User: The target is pseudouridine synthase from a Gammaproteobacteria bacterium.

Target sequence: MSQIDHQHLIYNKPEGEICSRYDPKSRKTTFSVLPKLDNQRWISIGRLDINTSGLLLFTTDGTIANNWMHPSNGYEREYIVRTFGVFTTSIQKSMLDGIRLSDGIAKFKDISQIKDINNKWFKVTVEEGRNRFIRRMFEYHKIKVSRLIRIRYGDISLPKDLKKGRYKIVSGF

Starting minibinder: SREQRIDDLEYLLFLIQNAIEMLREEYERRRRAGGGGANRRRMREIEREIRELTDDFNQALRALQAARAQ

Computed backbone of the complex, before any changes:
């Protein structure tokens, strides 16, 4: 038997939680809701901004965490985005071809509108996680993001029965 | 594809329902606690958000039912 068996979980992060282990402002952190561990510690795989919700992965295995987070591995992340503003085919093309942000050229891998729903909801795929990346892409075109929800990281999808604020232990990534 | 559209709509319904549930919980907490004008303003905002999300939910549900019937 292994002397240390690693544990893994997926979490449906609510808005308002921060992804750091410690907050000097004493805000609720994503780590506070996770099960207690003996002689191990949870490592978040990537992060979500305080106002972003959805899929967040945790592991006790630093090698797995490094692999998933390393930029050269280019894991896809997929989001559902609720917006306010005018979205046009010209804006879609701009987002796919590339926009100059303050930290360089940025583009979505894919963006599609979820049709038949008043044109407010989008599915967006990216291969990077720069700070506020999706929000800044929409803000460039004067479109406000009212909800941003991660639904997939790599081949791991948010289960449709995992409610906000809940986690599920999984066998691995 | 039809299967992908159905999956996307099912996801969206799930996400909207979660958002509405969280807003309802916040509304009830604020209603029970009471408070001044800032609290009442937030409660009115929550009511509006729930109405807007409920409209989105109903549109997504209709679209899902139509997609499944094809």
């Amino acid at each position: 038997m292994s002397q240390i068996d690693h544990q893994h979980l997926i979490y449906n992060k609510p808005e308002g939680e921060i992804c750091s282990r410690y907050d000097p402002k004493s805000r609720k952190t994503t780590f506070s809701v996770l099960p207690k561990l003996d002689n191990q510690r949870w490592i978040s795989i990537g992060r979500l901004d305080i106002n972003t919700s959805g899929l967040l992965l945790f592991t006790t295995d630093g090698t797995i965490a490094n692999n998933w987070m390393h930029p050269s591995n280019g894991y896809e992340r997929e989001y559902i985005v609720r917006t306010f503003g005018v979205f046009t085919t010209s804006i879609q093309k701009s987002m796919l071809d590339g926009i100059r942000l303050s930290d360089g050229i940025a583009k979505f891998k894919d963006i599609s509108q979820i049709k038949d729903i008043n044109n407010k909801w989008f599915k967006v795929t990216v291969e990077e996680g720069r700070n506020r990346f999706i929000r800044r892409m929409f803000e460039y075109h004067k479109i406000k993001v009212s909800r941003l929800i991660r639904i997939r990281y790599g081949d791991i999808s948010l289960p449709k029965d995992l409610k906000k604020g809940r986690y599920k232990i999984v066998s691995g990534f | 594809s039809r299967e992908q559209r159905i999956d996307d709509l099912e996801y969206l319904l799930f996400l909207i329902q979660n958002a509405i549930e969280m807003l309802r919980e916040e509304y009830e907490r604020r209603r029970r606690a009471g408070g001044g004008g800032a609290n009442r303003r937030r409660m009115r905002e929550i009511e509006r958000e729930i109405r807007e999300l409920t409209d989105d939910f109903n549109q997504a549900l209709r679209a899902l039912q139509a997609a499944r019937a094809q």

All structures and outcomes here are computed, not measured. What do the binder mutations E10K and E21D do?

Reply: The predicted effect is neutral. Binder E10 forms a salt bridge with target K160, whereas K10 only grazes it, and position 21 has little contact either way. That bridge seems dispensable, though a new hydrogen bond from binder D55 to target N118 may compensate. The starting design remains the template, the best design so far, on which each round builds.

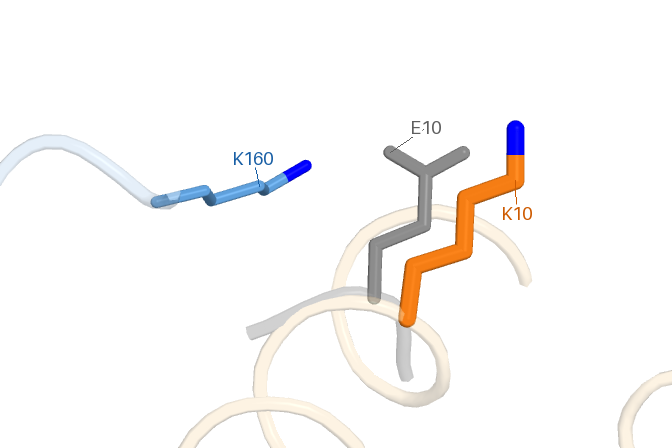
E10K beside target K160, with the old side chain gray, the new one orange and the target blue. Each close-up shows one of several predicted models, with close polar atoms joined by dashes; a bond that most other predictions lack is treated as absent in the text.

User: What about F14D with A63S?

Reply: This pair comes out far behind in the prediction and is dropped. Binder F14 rests against target K160 and L162, while A63 hardly reaches the target. The variant cannot be placed reliably, but replacing an aromatic ring with a short, charged group plausibly removes useful packing.

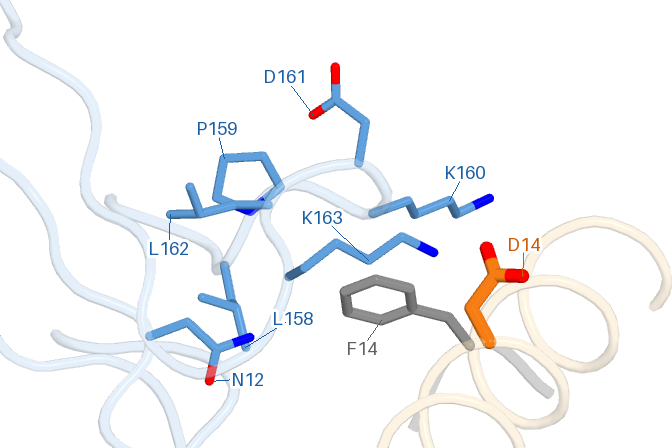
F14D near target P159, K160 and L162.

User: And D56L with A60W?

Reply: It ranks far lower, so the template stays. Binder D56 makes a salt bridge with target R82 and hydrogen bonds to N118 and W121, none of which a leucine side chain can supply. Tryptophan also adds bulk beside target I117. With no dependable model of this complex, either could be responsible.

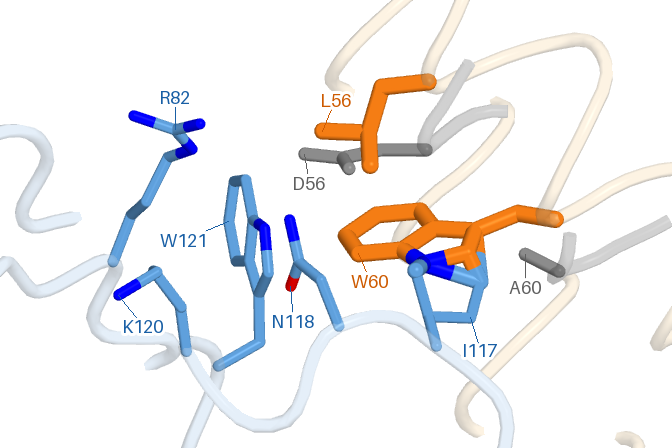
D56L and A60W with target R82, I117, N118 and W121.

User: How do A19D and A60L fare?

Reply: They are predicted to be tolerated, but are not kept. Binder D19 gains salt bridges to target R147 and K164, and L60 meets target K115 and I117. Losses elsewhere, including binder D7's bridge to target K160, may offset those gains.

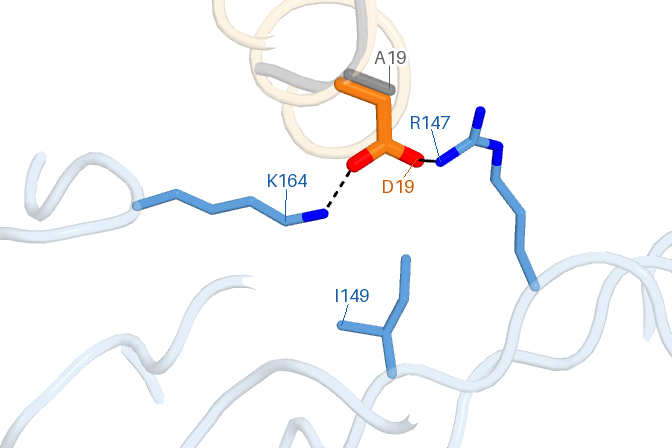
A19D with target R147, I149 and K164.

User: What happens with Q4E and Q59L?

Reply: Together they are predicted to boost binding, and both enter the template. Binder Q4 only brushes target K123, while the negatively charged E4 forms a salt bridge with it. L59 gives up a hydrogen bond to the backbone of target N118 but still packs there and on I117, a natural partner for leucine. Their separate contributions are unknown.

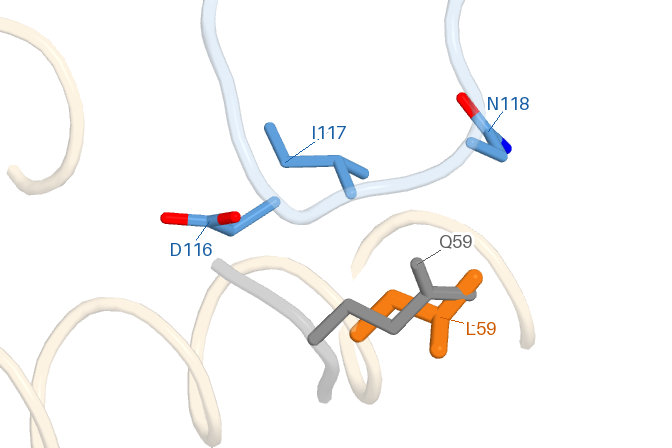
Q59L beside target D116, I117 and N118.

User: What of L9M and E49S?

Reply: The ranking holds level, and the template is unchanged. Binder position 9 shifts from target I117 to D116, and serine loses E49's salt bridge to target R147. A new bridge between binder E25 and target K164 may make up the difference.

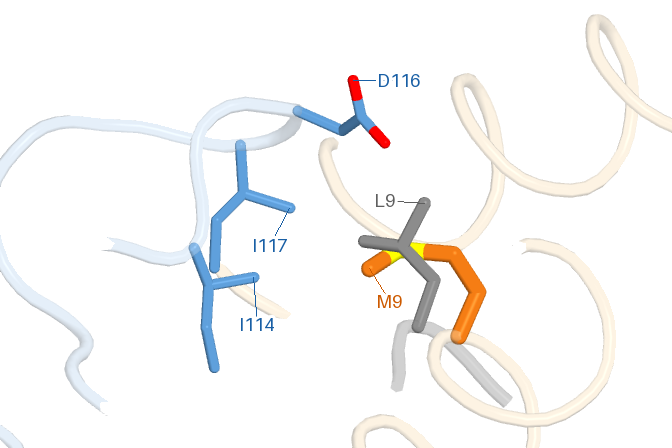
L9M with target I114, D116 and I117.

User: And R40E with L59M?

Reply: The prediction hardly moves, so neither is adopted. Binder position 40 makes no lasting target contact with either charge. M59 lies against target I117 and N118 as leucine does, suggesting that either nonpolar chain serves.

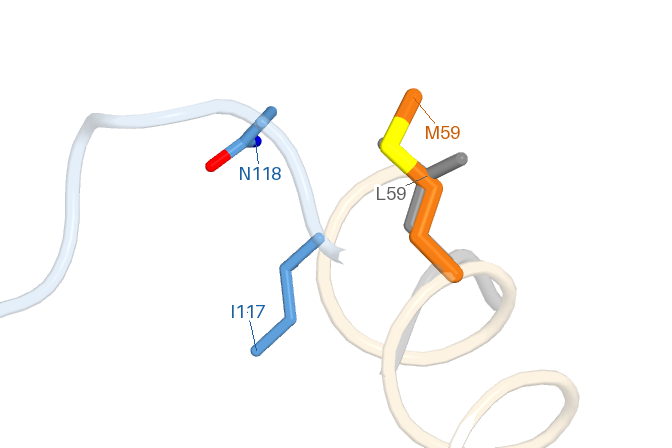
L59M next to target I117 and N118.

User: What do D8P and L12T do?

Reply: They are predicted to be severely damaging and are discarded. Proline removes binder D8's salt bridge with target K123 and, lacking a backbone amide hydrogen, probably disturbs the first helix. The smaller, more polar T12 still reaches target W121 but trades I114 for I117. Binder L15 also loses target I151.

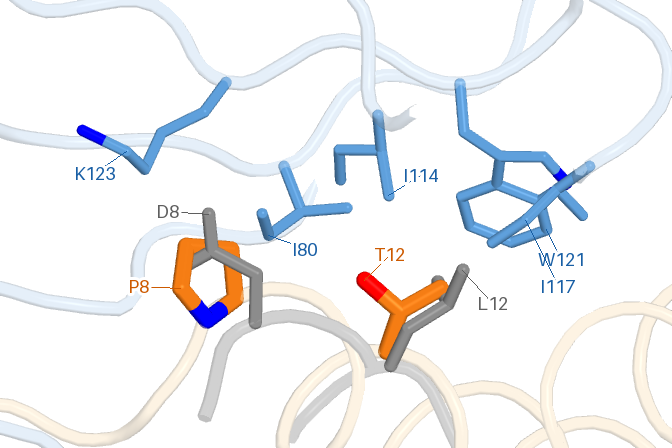
L12T and D8P with target I114, W121 and K123.

User: How about F14P and L53A?

Reply: The predicted effect is strongly negative, and the template stands. Binder position 14 loses its hold on target K160, and alanine gives up L53's packing against target W121 and R147. Binder L15 and M22 lose contacts too, which would fit proline distorting their helix.

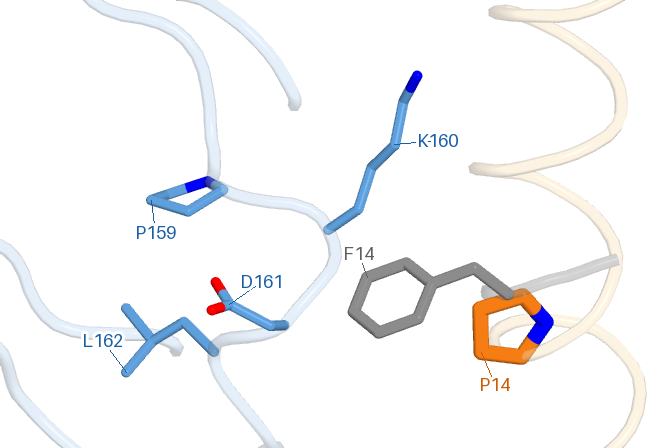
F14P near target P159, K160 and L162.

User: What does a round with F14W and E52D give?

Reply: This variant ranks lower and is set aside. Binder W14 spreads beyond target K160 onto L158, P159 and L162, and hydrogen bonds to the K160 backbone. Position 52 only skims target R82 before and after. The contacts do not explain the decline.

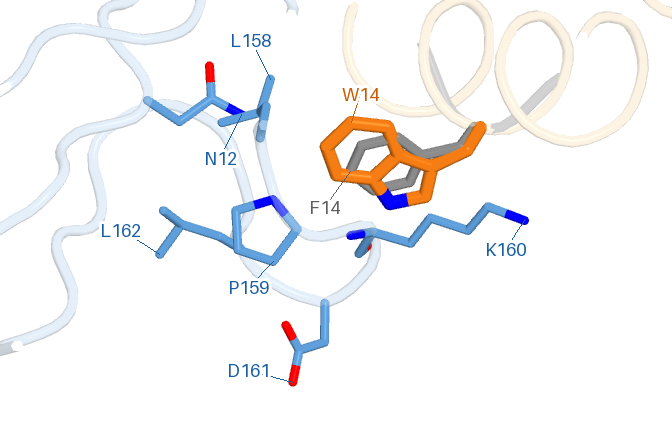
F14W with target L158, P159, K160 and L162.

User: And D7E with Y11W?

Reply: They come out even in the prediction and are not carried forward. Binder W11 covers target I151, L158 and K160 like tyrosine, but without the hydrogen bond to the L158 backbone, so packing may matter more here. Either acid at position 7 sits at the fringe of target K160.

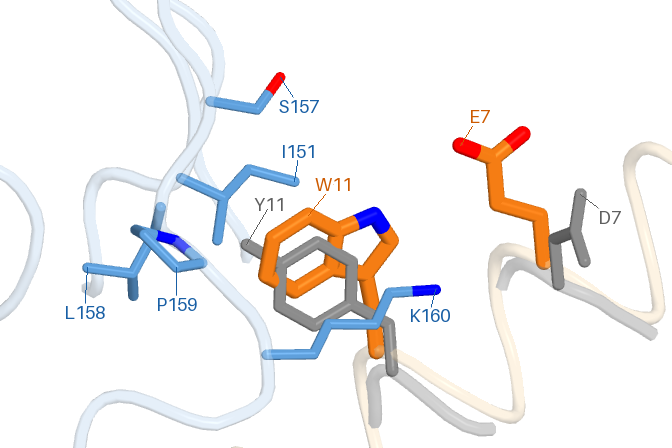
Y11W and D7E with target I151, L158 and K160.

User: What about L9A and A19I?

Reply: Predicted binding is essentially unchanged, and so is the template. Shortening binder L9 removes its contact with target I117, while I19 packs against target R147, which alanine scarcely reaches. A loss and a gain could be cancelling, or both could be minor.

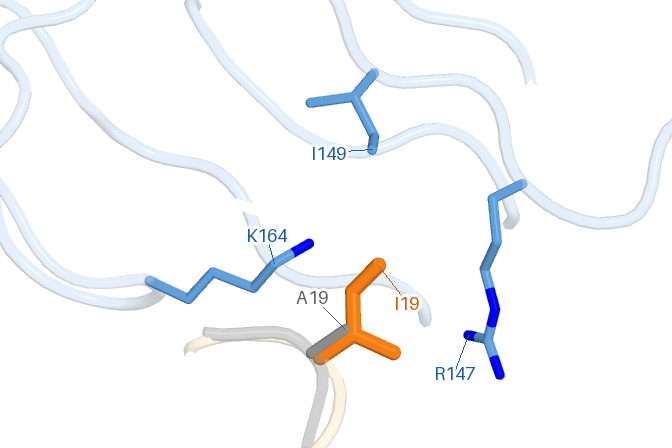
A19I beside target R147, I149 and K164.

User: How do L12W and D56Y do?

Reply: They rank far lower and are rejected. In the template, binder L12 and D56 both lie against target W121. The variant has no trustworthy pose, but large rings might crowd that area, and tyrosine cannot reproduce D56's salt bridge with target R82.

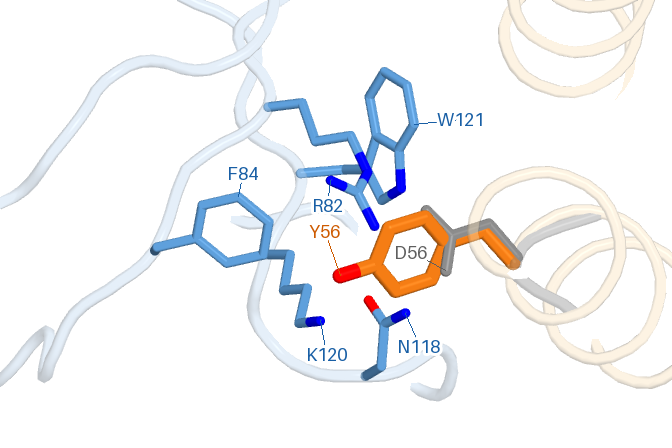
D56Y, laid onto the template's pose, with target R82, N118 and W121.

User: And L12Q with A19P?

Reply: This pair is predicted to diminish binding greatly, so neither stays. The polar Q12 loses leucine's contact with target W121. P19 touches target R147 but puts a proline inside a binder helix. Either could unsettle the interface, where binder D8 also loses its bridge to target K123.

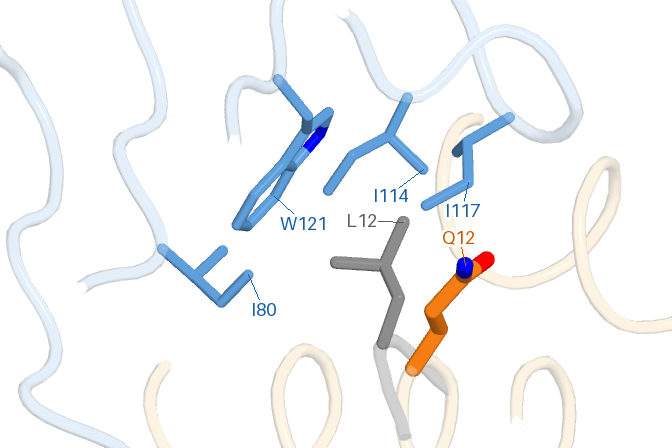
L12Q among target I80, I114, I117 and W121.

User: What happens with L15V and A19I?

Reply: They come out ahead in the prediction and join the template. Binder V15 keeps target I80 and I149 while releasing I151, and I19 reaches both target W121 and R147. Since A19I is neutral alongside L9A, a smaller residue at 15 may help isoleucine settle one helical turn away, though valine is never tested alone.

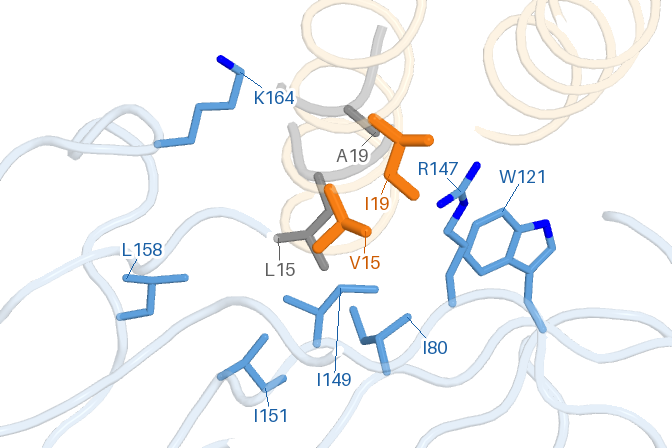
L15V and A19I with target I80, W121, R147, I149 and I151.

User: What about Y11M and N18Q?

Reply: The predicted effect is positive, and the template takes both. Binder M11 forgoes tyrosine's hydrogen bond but keeps target I151, L158 and K160 and adds I80, perhaps because a flexible chain fits this largely nonpolar patch. Q18, longer than asparagine, leans on target K163 and hydrogen bonds to the K164 backbone. Either or both could supply the gain.

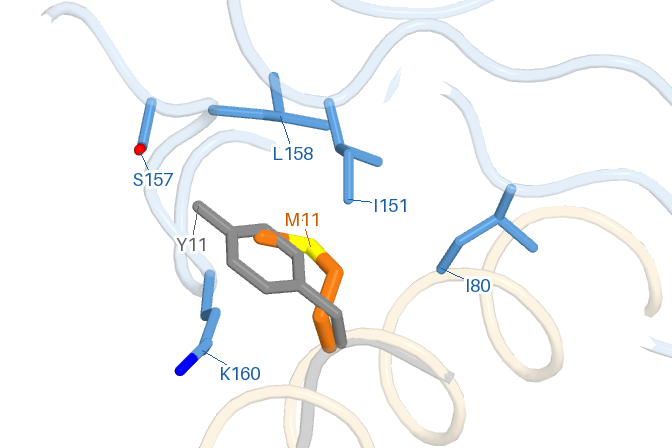
Y11M with target I80, I151, L158 and K160.

User: And V15A with L53Q?

Reply: That combination falls behind in the prediction and is not kept. Binder A15 loses target I80 and hardly reaches I149, while Q53 retains little of leucine's packing on target R82 and W121. Thinner nonpolar contact from both helices is a likely cause.

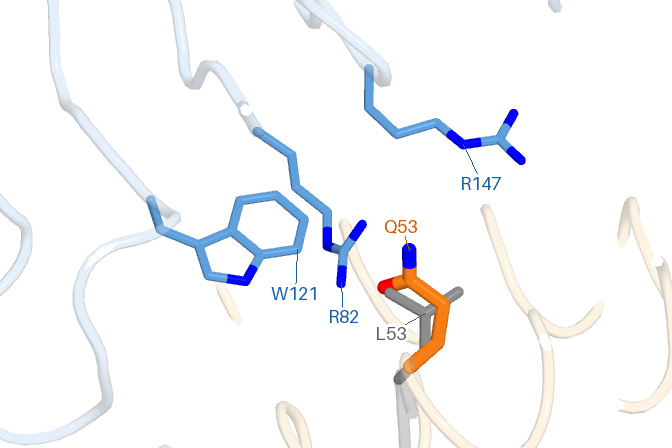
L53Q near target R82, W121 and R147.

User: Which design is best overall, and what does this target want from a binder?

Reply: The best carries Q4E, Y11M, L15V, N18Q, A19I and Q59L. It ranks far higher than the start, with a confidently predicted interface.

Final sequence: SREERIDDLEMLLFVIQQIIEMLREEYERRRRAGGGGANRRRMREIEREIRELTDDFNLALRALQAARAQ

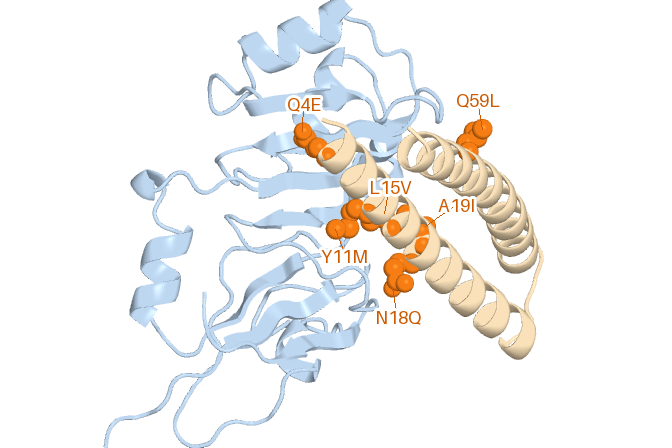
The whole final complex, with the target pale blue, the binder pale orange and side chains that differ from the start as orange spheres.

The predictions favor a nonpolar core of moderately sized side chains. Binder M11, L12 and V15 together cover target I80, I114, I149 and I151, while binder L12, I16 and L53 gather around target W121. Around them, F14 lies on target L158 and K160, I19 on target R147, and leucine or methionine at 59 on target I117.

They also favor acids facing the target's basic rim: binder E4 and D8 at target K123, and D56 at target R82, with its hydrogen bonds to N118 and W121. Binder Q18 adds a hydrogen bond to the target's K164 backbone. The salt bridges from binder E10 and E49 appear more expendable.

Because mutations come in pairs, individual blame is uncertain. Still, the predictions argue against prolines in the first helix, replacing D56, polar or very bulky residues at 12, exchanging F14 for aspartate or tryptophan, and stripping away the packing at 15 and 53.